The target was replication factor A protein 3 from Mucorales, possibly a single domain of it. Its binding site consisted mainly of β-strands, bordered by loops and a short helical stretch.

Target sequence: MDKPTPRINSSLREKYIGQTVRVIGKLVSLSGDTAVLESTDNGQILVHVNGESRWGTDYIEVIGQVEPDFTLKEFKTTNLGNDFS

Starting antibody Fv: VH: EVQLVESGGGLVQPGGSLRLSCVASGLDLGTSILSWVRQAPGKGLEWVSAIDVFRDKTYYSDSVKGRFTISRDSSMNTLYLQMDSLRVEDTAVYFCARLEPRQGTSPNNVAFFFEYWGQGTLVTVSS VL: QSVVTQPPSVSAAPGQKVTISCSGGSFLGPRYTVSWYQQLPGTAPKLLIYDNSKRPSGIPDRFSGSKSGTSATLDITGLQTGDEADYYCGTFDFSTFETVFGGGTKLTVL

Predicted structure:
């Protein structure tokens, strides 16, 4: 019954409001509970960090819900390393 | 309620050293992007240095690289700027500021800006 | 070297409007947003505008900003003597973590 969580880029978020998505991006910054990723289409995504996610590499996959203001509410992160392409 | 307070400015001779401090209250420095911005007398604003505290990455303008070191002590909620090999052209008011990200009107853009500034501390480099 | 240009000064009478321009090569792309800062004499800069046109809480709507093509503008209407200050535009460069400021514009209210 589980449908695959779609992997999207920054520009596609408008079509997925209220849905859980996967986004790969390069970590630009983490400030307070707010992270900024640069997506594969060079768009920037503001992520509300949830819990004690370990943001340990430059490239991160985030699973989260797209909010009406286009931010991502983070559920899970996966570190992808520093040399992702 | 948010305050940034700089200290440690003063008069120093060329070639000397100073350490500036910026103490924060009402915000957590532990995951902040913090910057030093300076302003020479009668001149404009000049970015000096930044630290991405979470990733422990530091950045410097070319004019100070190799002479200035930005660091922090999260247990004391304090940002530092160690200034070595000071020159007359380093004479300025030094401001501490926190970089803020906000979701922009466009979904693909995040705005970055300085919402919180200290009042500055004066460094005078003179013989 | 910063390539962000502002007029060095502008002036107008109380109650009138001024426009302060901000232009430069690299921050003209769609990825950049512009912020504006007011610096009253002897004080720290204060944020007036972020994300090209948004006002933080407490900034009156007689301050407005826009960005179009290769430039950004700050408009100030209903000028007051208390608006006499230096005004700076700024952009953030994600790759260097540098904030690039314009050279500043001195507003005189005559």
């Amino acid at each position: 019954m589980d449908k695959p969580t779609p992997r999207i880029n920054s520009s596609l978020r408008e079509k997925y409001i209220g849905q859980t998505v996967r986004v790969i991006g390069k970590l630009v910054s983490l400030s307070g509970d707010t992270a900024v990723l640069e997506s594969t289409d060079n768009g920037q995504i503001l992520v509300h960090v949830n819990g004690e996610s370990r943001w340990g590499t430059d490239y991160i996959e985030v699973i989260g819900q797209v909010e009406p203001d286009f931010t991502l509410k983070e559920f899970k992160t996966t570190n992808l390393g520093n040399d992702f392409s | 309620e948010v305050q940034l307070v700089e200290s440690g400015g003063g008069l120093v001779q060329p070639g000397g050293s100073l350490r500036l401090s910026c103490v924060a209250s009402g915000l957590d420095l532990g995951t902040s992007i913090l910057s030093w911005v300076r302003q020479a007398p009668g001149k404009g604003l000049e970015w000096v240095s930044a630290i991405d505290v979470f990733r422990d990455k530091t950045y410097y303008s070319d004019s100070v690289k190799g002479r200035f070191t930005i660091s922090r002590d999260s247990s004391m909620n304090t940002l530092y700027l160690q200034m070595d090999s000071l020159r007359v052209e380093d004479t300025a008011v030094y401001f501490c500021a926190r970089l803020e990200p906000r979701q922009g009107t466009s979904p693909n853009n995040v705005a970055f800006f300085f919402e919180y500034w200290g009042q500055g501390t004066l460094v005078t480099v003179s013989s | 070297q910063s390539v962000v240009t502002q007029p060095p000064s502008v002036s107008a009478a109380p109650g009138q409007k001024v426009t302060i321009s901000c232009s430069g090569g690299s921050f003209l792309g769609p990825r950049y947003t512009v912020s504006w800062y007011q610096q009253l004499p002897g004080t720290a800069p204060k944020l007036l505008i972020y994300d090209n046109s948004k006002r933080p809480s407490g900034i009156p709507d007689r301050f407005s900003g826009s960005k179009s093509g290769t430039s950004a503008t700050l408009d100030i209407t209903g000028l007051q003597t208390g608006d006499e200050a230096d005004y700076y535009c700024g952009t953030f460069d994600f790759s260097t973590f540098e904030t690039v400021f314009g050279g500043g514009t001195k507003l005189t209210v005559l």

The heavy (HC) and light (LC) chains were each numbered sequentially. All structures and binding outcomes were computed, and none was measured.

## Trial 1: HC Thr105

Replacing HC Thr105 with Gln in CDR-H3 had essentially no predicted effect on binding. Threonine had only grazed target Phe70, and glutamine found no steady partner, while HC Asn108 lost its contacts with target Ser11. The starting design remained the current lead.

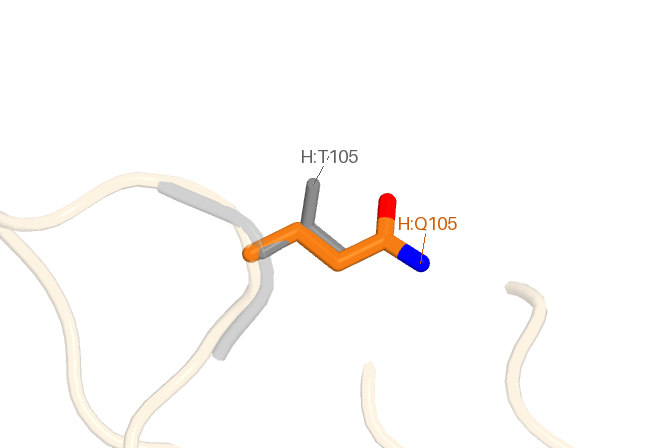
HC Thr105 to Gln, with the old side chain gray and the new one orange; target residues, blue in close-ups, were too distant to be drawn here. The close-ups each come from a single predicted structure, whose polar contacts are dashed; the discussion ignores those that don't recur across predictions.

## Trial 2: HC Leu99 and Arg102

For the variant with HC Leu99 to Thr and Arg102 to Ser, predicted affinity fell. These CDR-H3 residues had lightly touched target Ser31 and Leu46, respectively. Such marginal contacts did not explain the loss, and the variant, which could not be placed reliably on the target, was dropped.

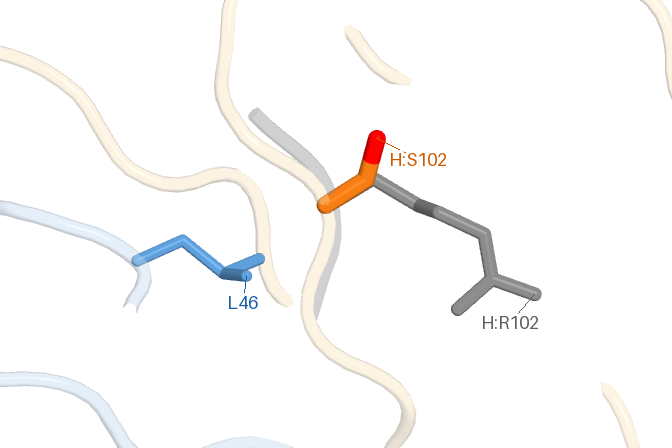
HC Arg102 to Ser, with target Leu46.

## Trial 3: HC Asp52

With HC Asp52 to Leu in CDR-H2, binding was expected to remain about the same. Aspartate had skirted target Val28, Ser29 and Leu30, whereas leucine rested against Ser29. HC Arg55 also exchanged a hydrogen bond to the backbone of target Leu27 for bonds to those of Trp55 and Thr57. The rearrangement brought no net gain and was not kept.

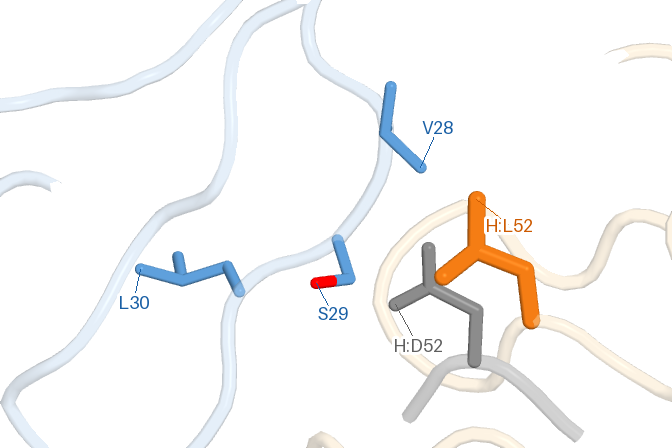
HC Asp52 to Leu, with target Val28, Ser29 and Leu30.

## Trial 4: HC Gln103 and Asn109

The variant with HC Gln103 to Ser and Asn109 to Leu was predicted to bind less strongly than the current lead. In CDR-H3, Gln103 had lain against target Leu46 and Thr71, while Asn109 only brushed target Gln44. Serine may have been too short to preserve that packing, but no dependable complex emerged to test this. Neither replacement was retained.

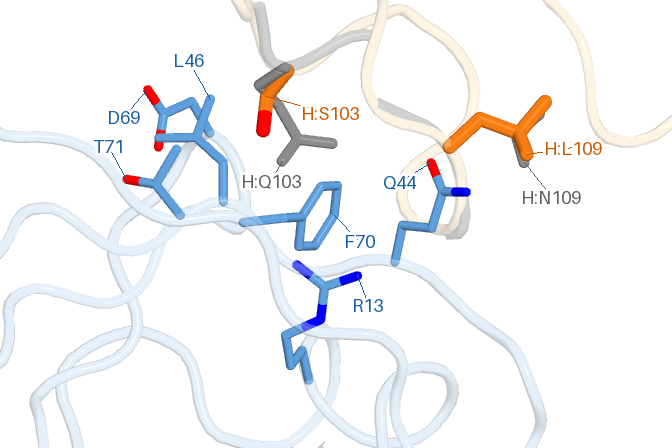
HC Gln103 to Ser and Asn109 to Leu, with target residues including Gln44, Leu46 and Thr71.

## Trial 5: HC Val110

HC Val110 to Met in CDR-H3 was computed to be strongly unfavorable. Valine had nestled among target Val36, Gln44 and Leu46, its backbone hydrogen-bonded to Gln44. The variant had no well-defined binding position and was discarded. This strand surface probably suited a compact side chain better than a long, flexible one.

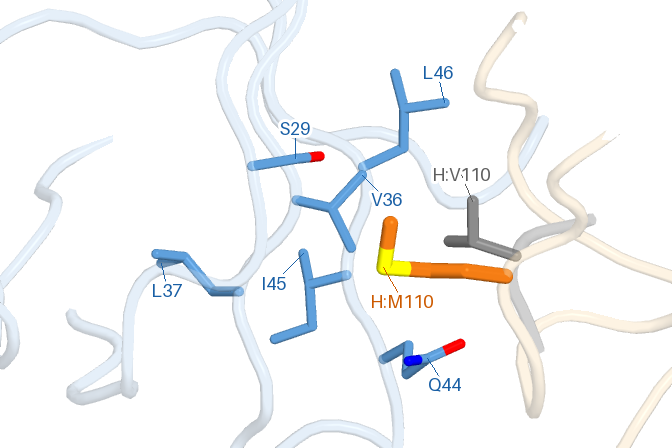
HC Val110 to Met, laid onto the earlier design's pose, with target residues including Val36, Gln44 and Leu46.

## Trial 6: LC Arg31 and Phe94

For LC Arg31 to Gly with LC Phe94 to Pro, predicted affinity declined. The replacements removed a CDR-L1 side chain that formed a salt bridge with target Glu38 and a CDR-L3 ring that leaned on target Gln44. Either loss, or altered loop shape, could have been responsible. The modelled complex was uncertain, and the current lead stood.

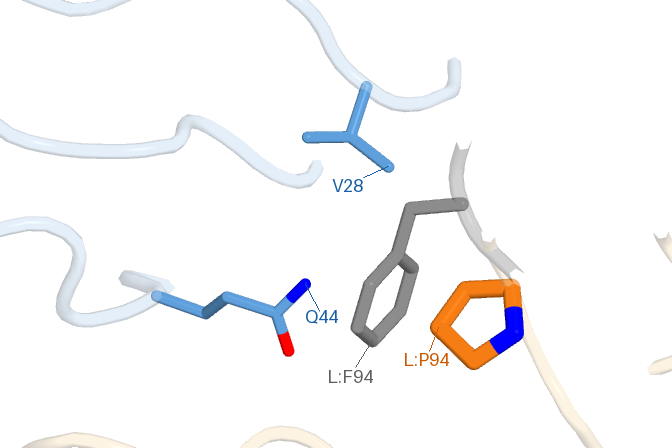
LC Phe94 to Pro, with target Val28 and Gln44.

## Trial 7: LC Phe94

When LC Phe94 to Arg was applied alone, binding was expected to weaken. A flexible cation replaced the ring that had rested on target Gln44. Without a trustworthy model of the complex, the cause remained unclear, and the replacement was set aside.

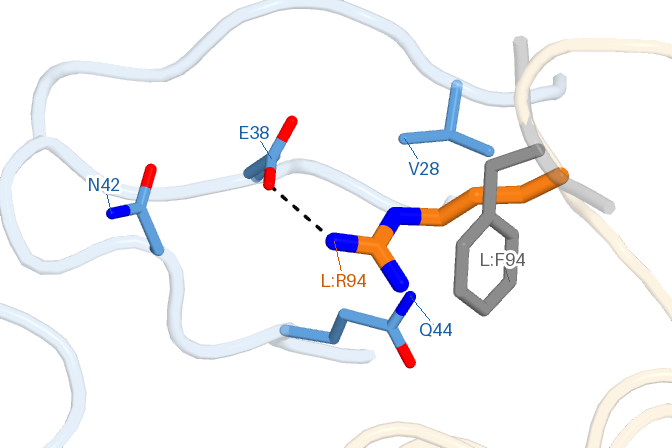
LC Phe94 to Arg, with target Val28, Glu38, Asn42 and Gln44.

## Trial 8: HC Ile33 and Arg102

The variant with HC Ile33 to Asp and Arg102 to Lys appeared, in the predictions, to bind more strongly and became the current lead. In CDR-H1, isoleucine's packing against target Ser29 gave way to a hydrogen bond from the aspartate backbone to target Ser31. Lysine, like arginine, scarcely reached target Leu46.

Elsewhere, HC Gln103 gained a hydrogen bond to the target Leu46 backbone and HC Val110 met target Ile45, while HC Thr31 lost a bond to target Gly32. A polar residue plausibly suited the two target serines, although neither replacement was tested alone.

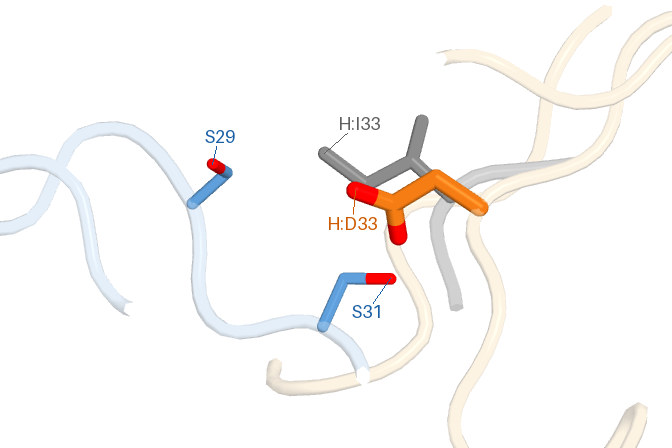
HC Ile33 to Asp, with target Ser29 and Ser31.

## Trial 9: HC Ser32

HC Ser32 to Tyr in CDR-H1 was predicted to be favorable and was carried forward. Serine had hardly contacted target Ser31, whereas tyrosine covered both Ser31 and Gly32. Glycine leaves the backbone exposed, probably offering the ring a surface to lie on. This apparently outweighed the loss of the HC Thr31 backbone bond to target Ser31 and of HC Val110 packing against target Ile45.

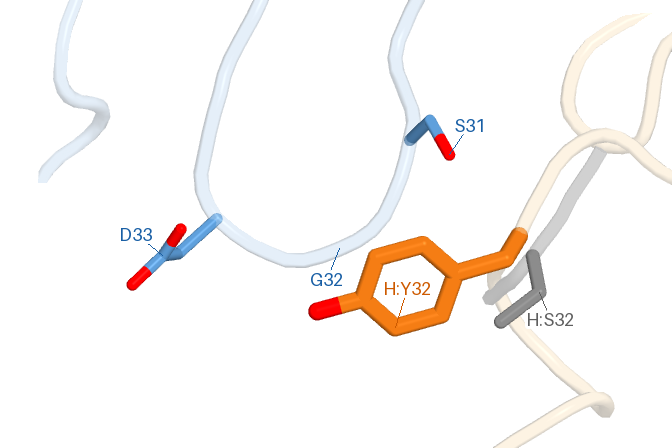
HC Ser32 to Tyr, with target Ser31, Gly32 and Asp33.

## Trial 10: HC Leu99 and Val110

For HC Leu99 to Glu with Val110 to Thr, predicted affinity fell sharply, and the pair was rejected. No reliable bound arrangement was found. Threonine resembles valine in shape but would bring a hydroxyl against nonpolar target Val36 and Leu46, while glutamate added charge where leucine had just reached target Ser31. Either increase in polarity could have been costly.

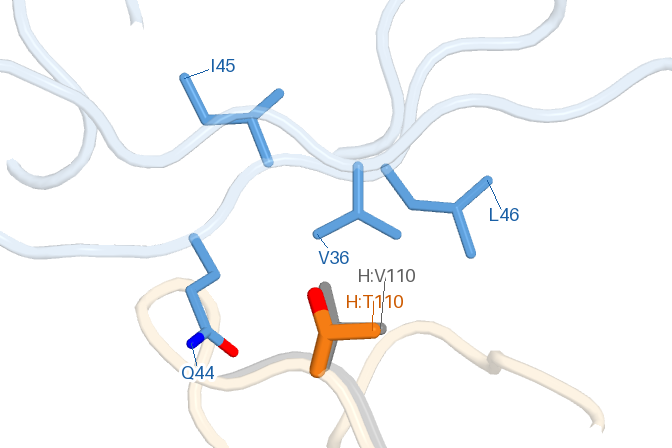
HC Val110 to Thr, with target Val36, Gln44, Ile45 and Leu46.

## Trial 11: HC Thr31 and Asp52

With HC Thr31 to Arg and Asp52 to Val, binding was expected to strengthen, and both entered the current lead. Arginine kept threonine's backbone bond to target Gly32, added packing and another hydrogen bond there, and formed a salt bridge with target Asp33. HC position 52 had no steady contact before or after.

Nearby, HC Asp33 bonded to target Ser29, HC Val53 met target Leu30, HC Phe54 shifted from target Leu30 and Trp55 to Thr57, and HC Tyr32 left target Ser31. Arginine's reach and charge offered the most direct explanation, but valine may have helped by reshaping CDR-H2.

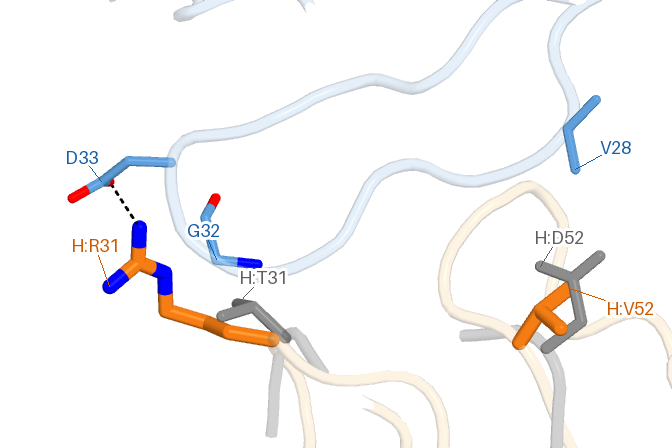
HC Thr31 to Arg and Asp52 to Val, with target Val28, Gly32 and Asp33.

## Trial 12: HC Asn108 and Phe112

The variant with HC Asn108 to Gly and Phe112 to Met, both in CDR-H3, was modelled to bind about as strongly as the current lead and was not adopted. Glycine kept the backbone bond to target Gln44 but lost contacts with Ser10, Ser11 and Gly43. Methionine merely grazed target Ser29, where phenylalanine had packed against Ser29 and Val36. New hydrogen bonds from HC Gln103 to target Arg13 and Leu46 may have compensated.

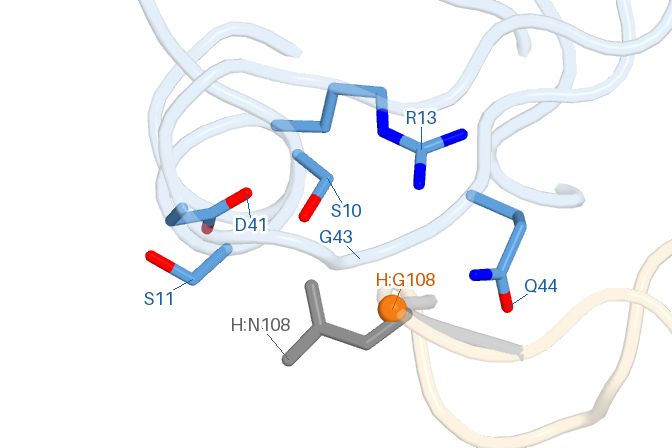
HC Asn108 to Gly, with target residues including Ser10, Ser11, Gly43 and Gln44.

## Trial 13: HC Arg31 and LC Phe97

HC Arg31 to Thr with LC Phe97 to Gly was computed to be highly unfavorable and was discarded. Threonine retained only the backbone bond to target Gly32, giving up arginine's other contacts there and its salt bridge with target Asp33. In CDR-L3, glycine removed the ring that lay against target Val28 in the current lead. The two losses could not be weighed separately.

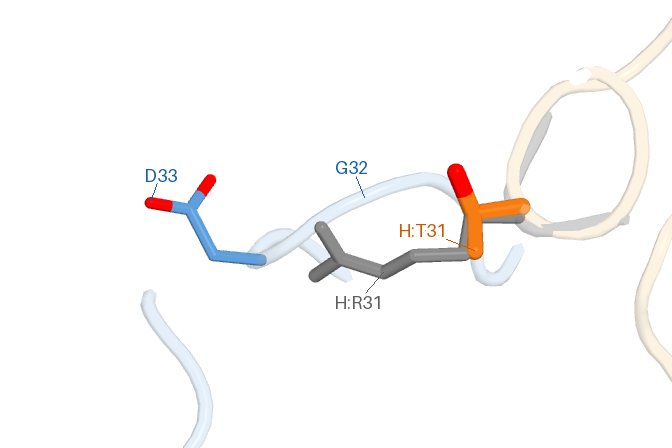
HC Arg31 to Thr, with target Gly32 and Asp33.

## Trial 14: HC Asp33 and Phe112

For HC Asp33 to Asn with Phe112 to Leu, predicted affinity dropped steeply, leaving the current lead in place. Asparagine kept the hydrogen bond to target Ser29 but not the backbone bond to Ser31, and leucine lost the packing against target Ser29 and Val36. Reduced contact at HC position 112 had been tolerated in trial 12, which hinted at a role for the aspartate without isolating it.

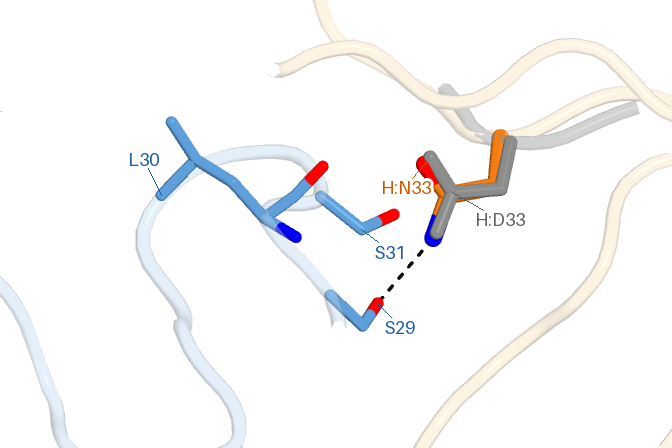
HC Asp33 to Asn, with target Ser29, Leu30 and Ser31.

## Trial 15: HC Asn109 and LC Phe97

When HC Asn109 to Ala and LC Phe97 to Ile were applied, binding was expected to weaken, and neither was kept. Alanine, like asparagine, only brushed target Gln44. Isoleucine made much lighter contact with target Val28 than the larger ring had, which was a possible source of the loss.

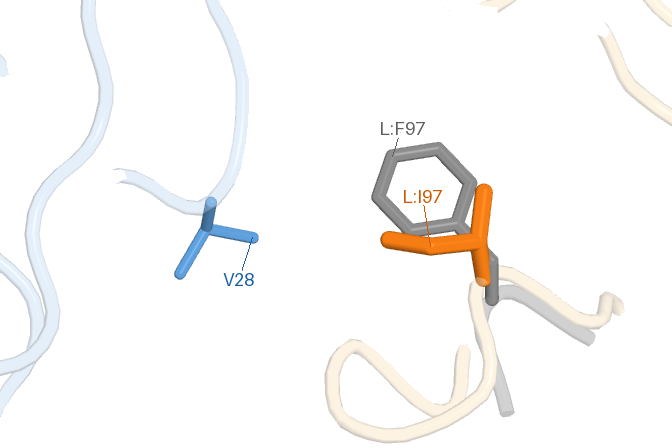
LC Phe97 to Ile, with target Val28.

## Trial 16: HC Asn109 and LC Phe94

The variant with HC Asn109 to Leu and LC Phe94 to Arg was predicted to bind more strongly and became the current lead. Arginine preserved phenylalanine's packing against target Val28 and Gln44 and added a salt bridge with Glu38, while leucine remained marginal at Gln44. The HC Lys57 salt bridge with target Asp58 and LC Phe97 packing against target Val28 were lost.

Both replacements had appeared in poorer variants, in trials 4 and 7. Any benefit from the new charge pair therefore seemed to depend on the accompanying leucine or on the intervening changes.

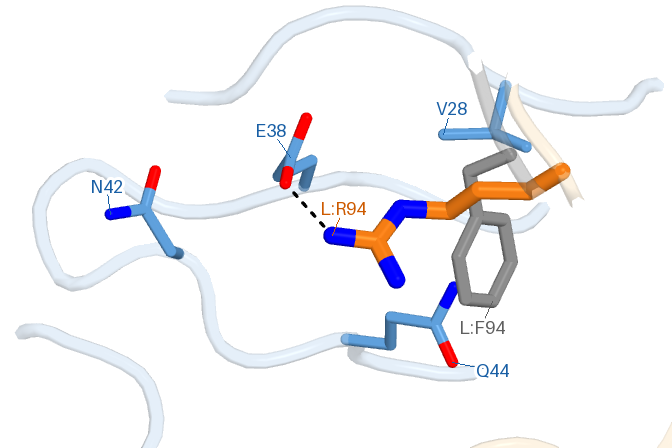
LC Phe94 to Arg, with target Val28, Glu38, Asn42 and Gln44.

## Trial 17: HC Val52 and Val53

HC Val52 to Ser with Val53 to Gly had little predicted effect and was not retained. Position 52 still lacked a steady partner, and glycine largely released target Leu30, which HC Phe54 took up. HC Tyr32 regained target Ser31. These gains may have offset the loss of the HC Arg31 salt bridge and the HC Asp33 backbone bond, suggesting that neither interaction was indispensable.

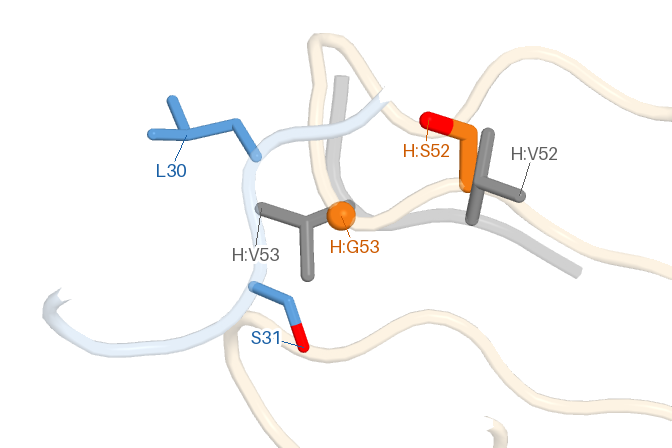
HC Val53 to Gly and Val52 to Ser, with target Leu30 and Ser31.

## Trial 18: HC Pro107

For HC Pro107 to Val in CDR-H3, predicted affinity rose, and the replacement was kept. Valine maintained proline's backbone bond to target Arg13 and its packing against Phe70, and also settled against Arg13 and Glu14. HC Asn108 gained a hydrogen bond to target Ser11. A branched side chain on a less constrained backbone probably fitted the target helix more closely.

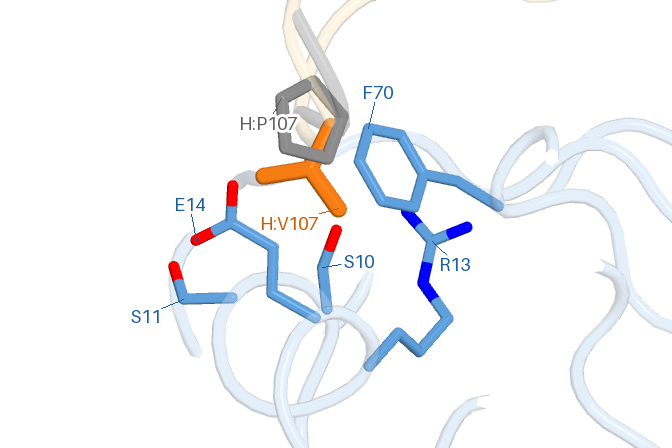
HC Pro107 to Val, with target Ser10, Ser11, Arg13, Glu14 and Phe70.

## Final design and target preferences

The trial 18 variant was the best design, with far better predicted binding than the start. It carried HC Arg31, Tyr32, Asp33, Val52, Lys102, Val107 and Leu109, together with LC Arg94.

Final sequence: VH: EVQLVESGGGLVQPGGSLRLSCVASGLDLGRYDLSWVRQAPGKGLEWVSAIVVFRDKTYYSDSVKGRFTISRDSSMNTLYLQMDSLRVEDTAVYFCARLEPKQGTSVNLVAFFFEYWGQGTLVTVSS VL: QSVVTQPPSVSAAPGQKVTISCSGGSFLGPRYTVSWYQQLPGTAPKLLIYDNSKRPSGIPDRFSGSKSGTSATLDITGLQTGDEADYYCGTFDRSTFETVFGGGTKLTVL

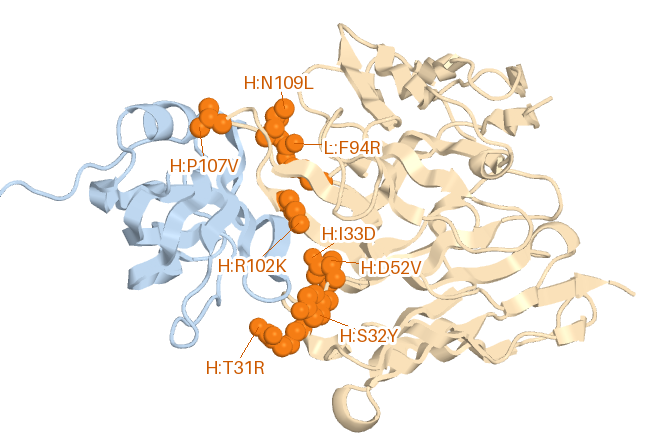
The final complex, with the target pale blue, the binder pale orange and side chains that differ from the start as orange spheres.

The predictions favored a compact, nonpolar valine at HC position 110 against target Val36, Gln44 and Leu46, and another at HC position 107 against the helix and Phe70. In CDR-H1, they favored a long cation at position 31 near target Asp33, an aromatic ring at 32 over target Gly32, and aspartate at 33 beside target Ser29 and Ser31, although only the ring was tested alone. HC Phe54, Gln103, Asn108 and Phe112 supplied further contacts. Target Asp58 and Glu38 paired with HC Arg55 and LC Arg94, the latter favored only in the later combination.

The predictions argued most directly against methionine at HC position 110. Paired replacements also cautioned against polar residues at HC positions 99 and 110, removing the charges at HC positions 31 and 33, and shrinking LC Phe97.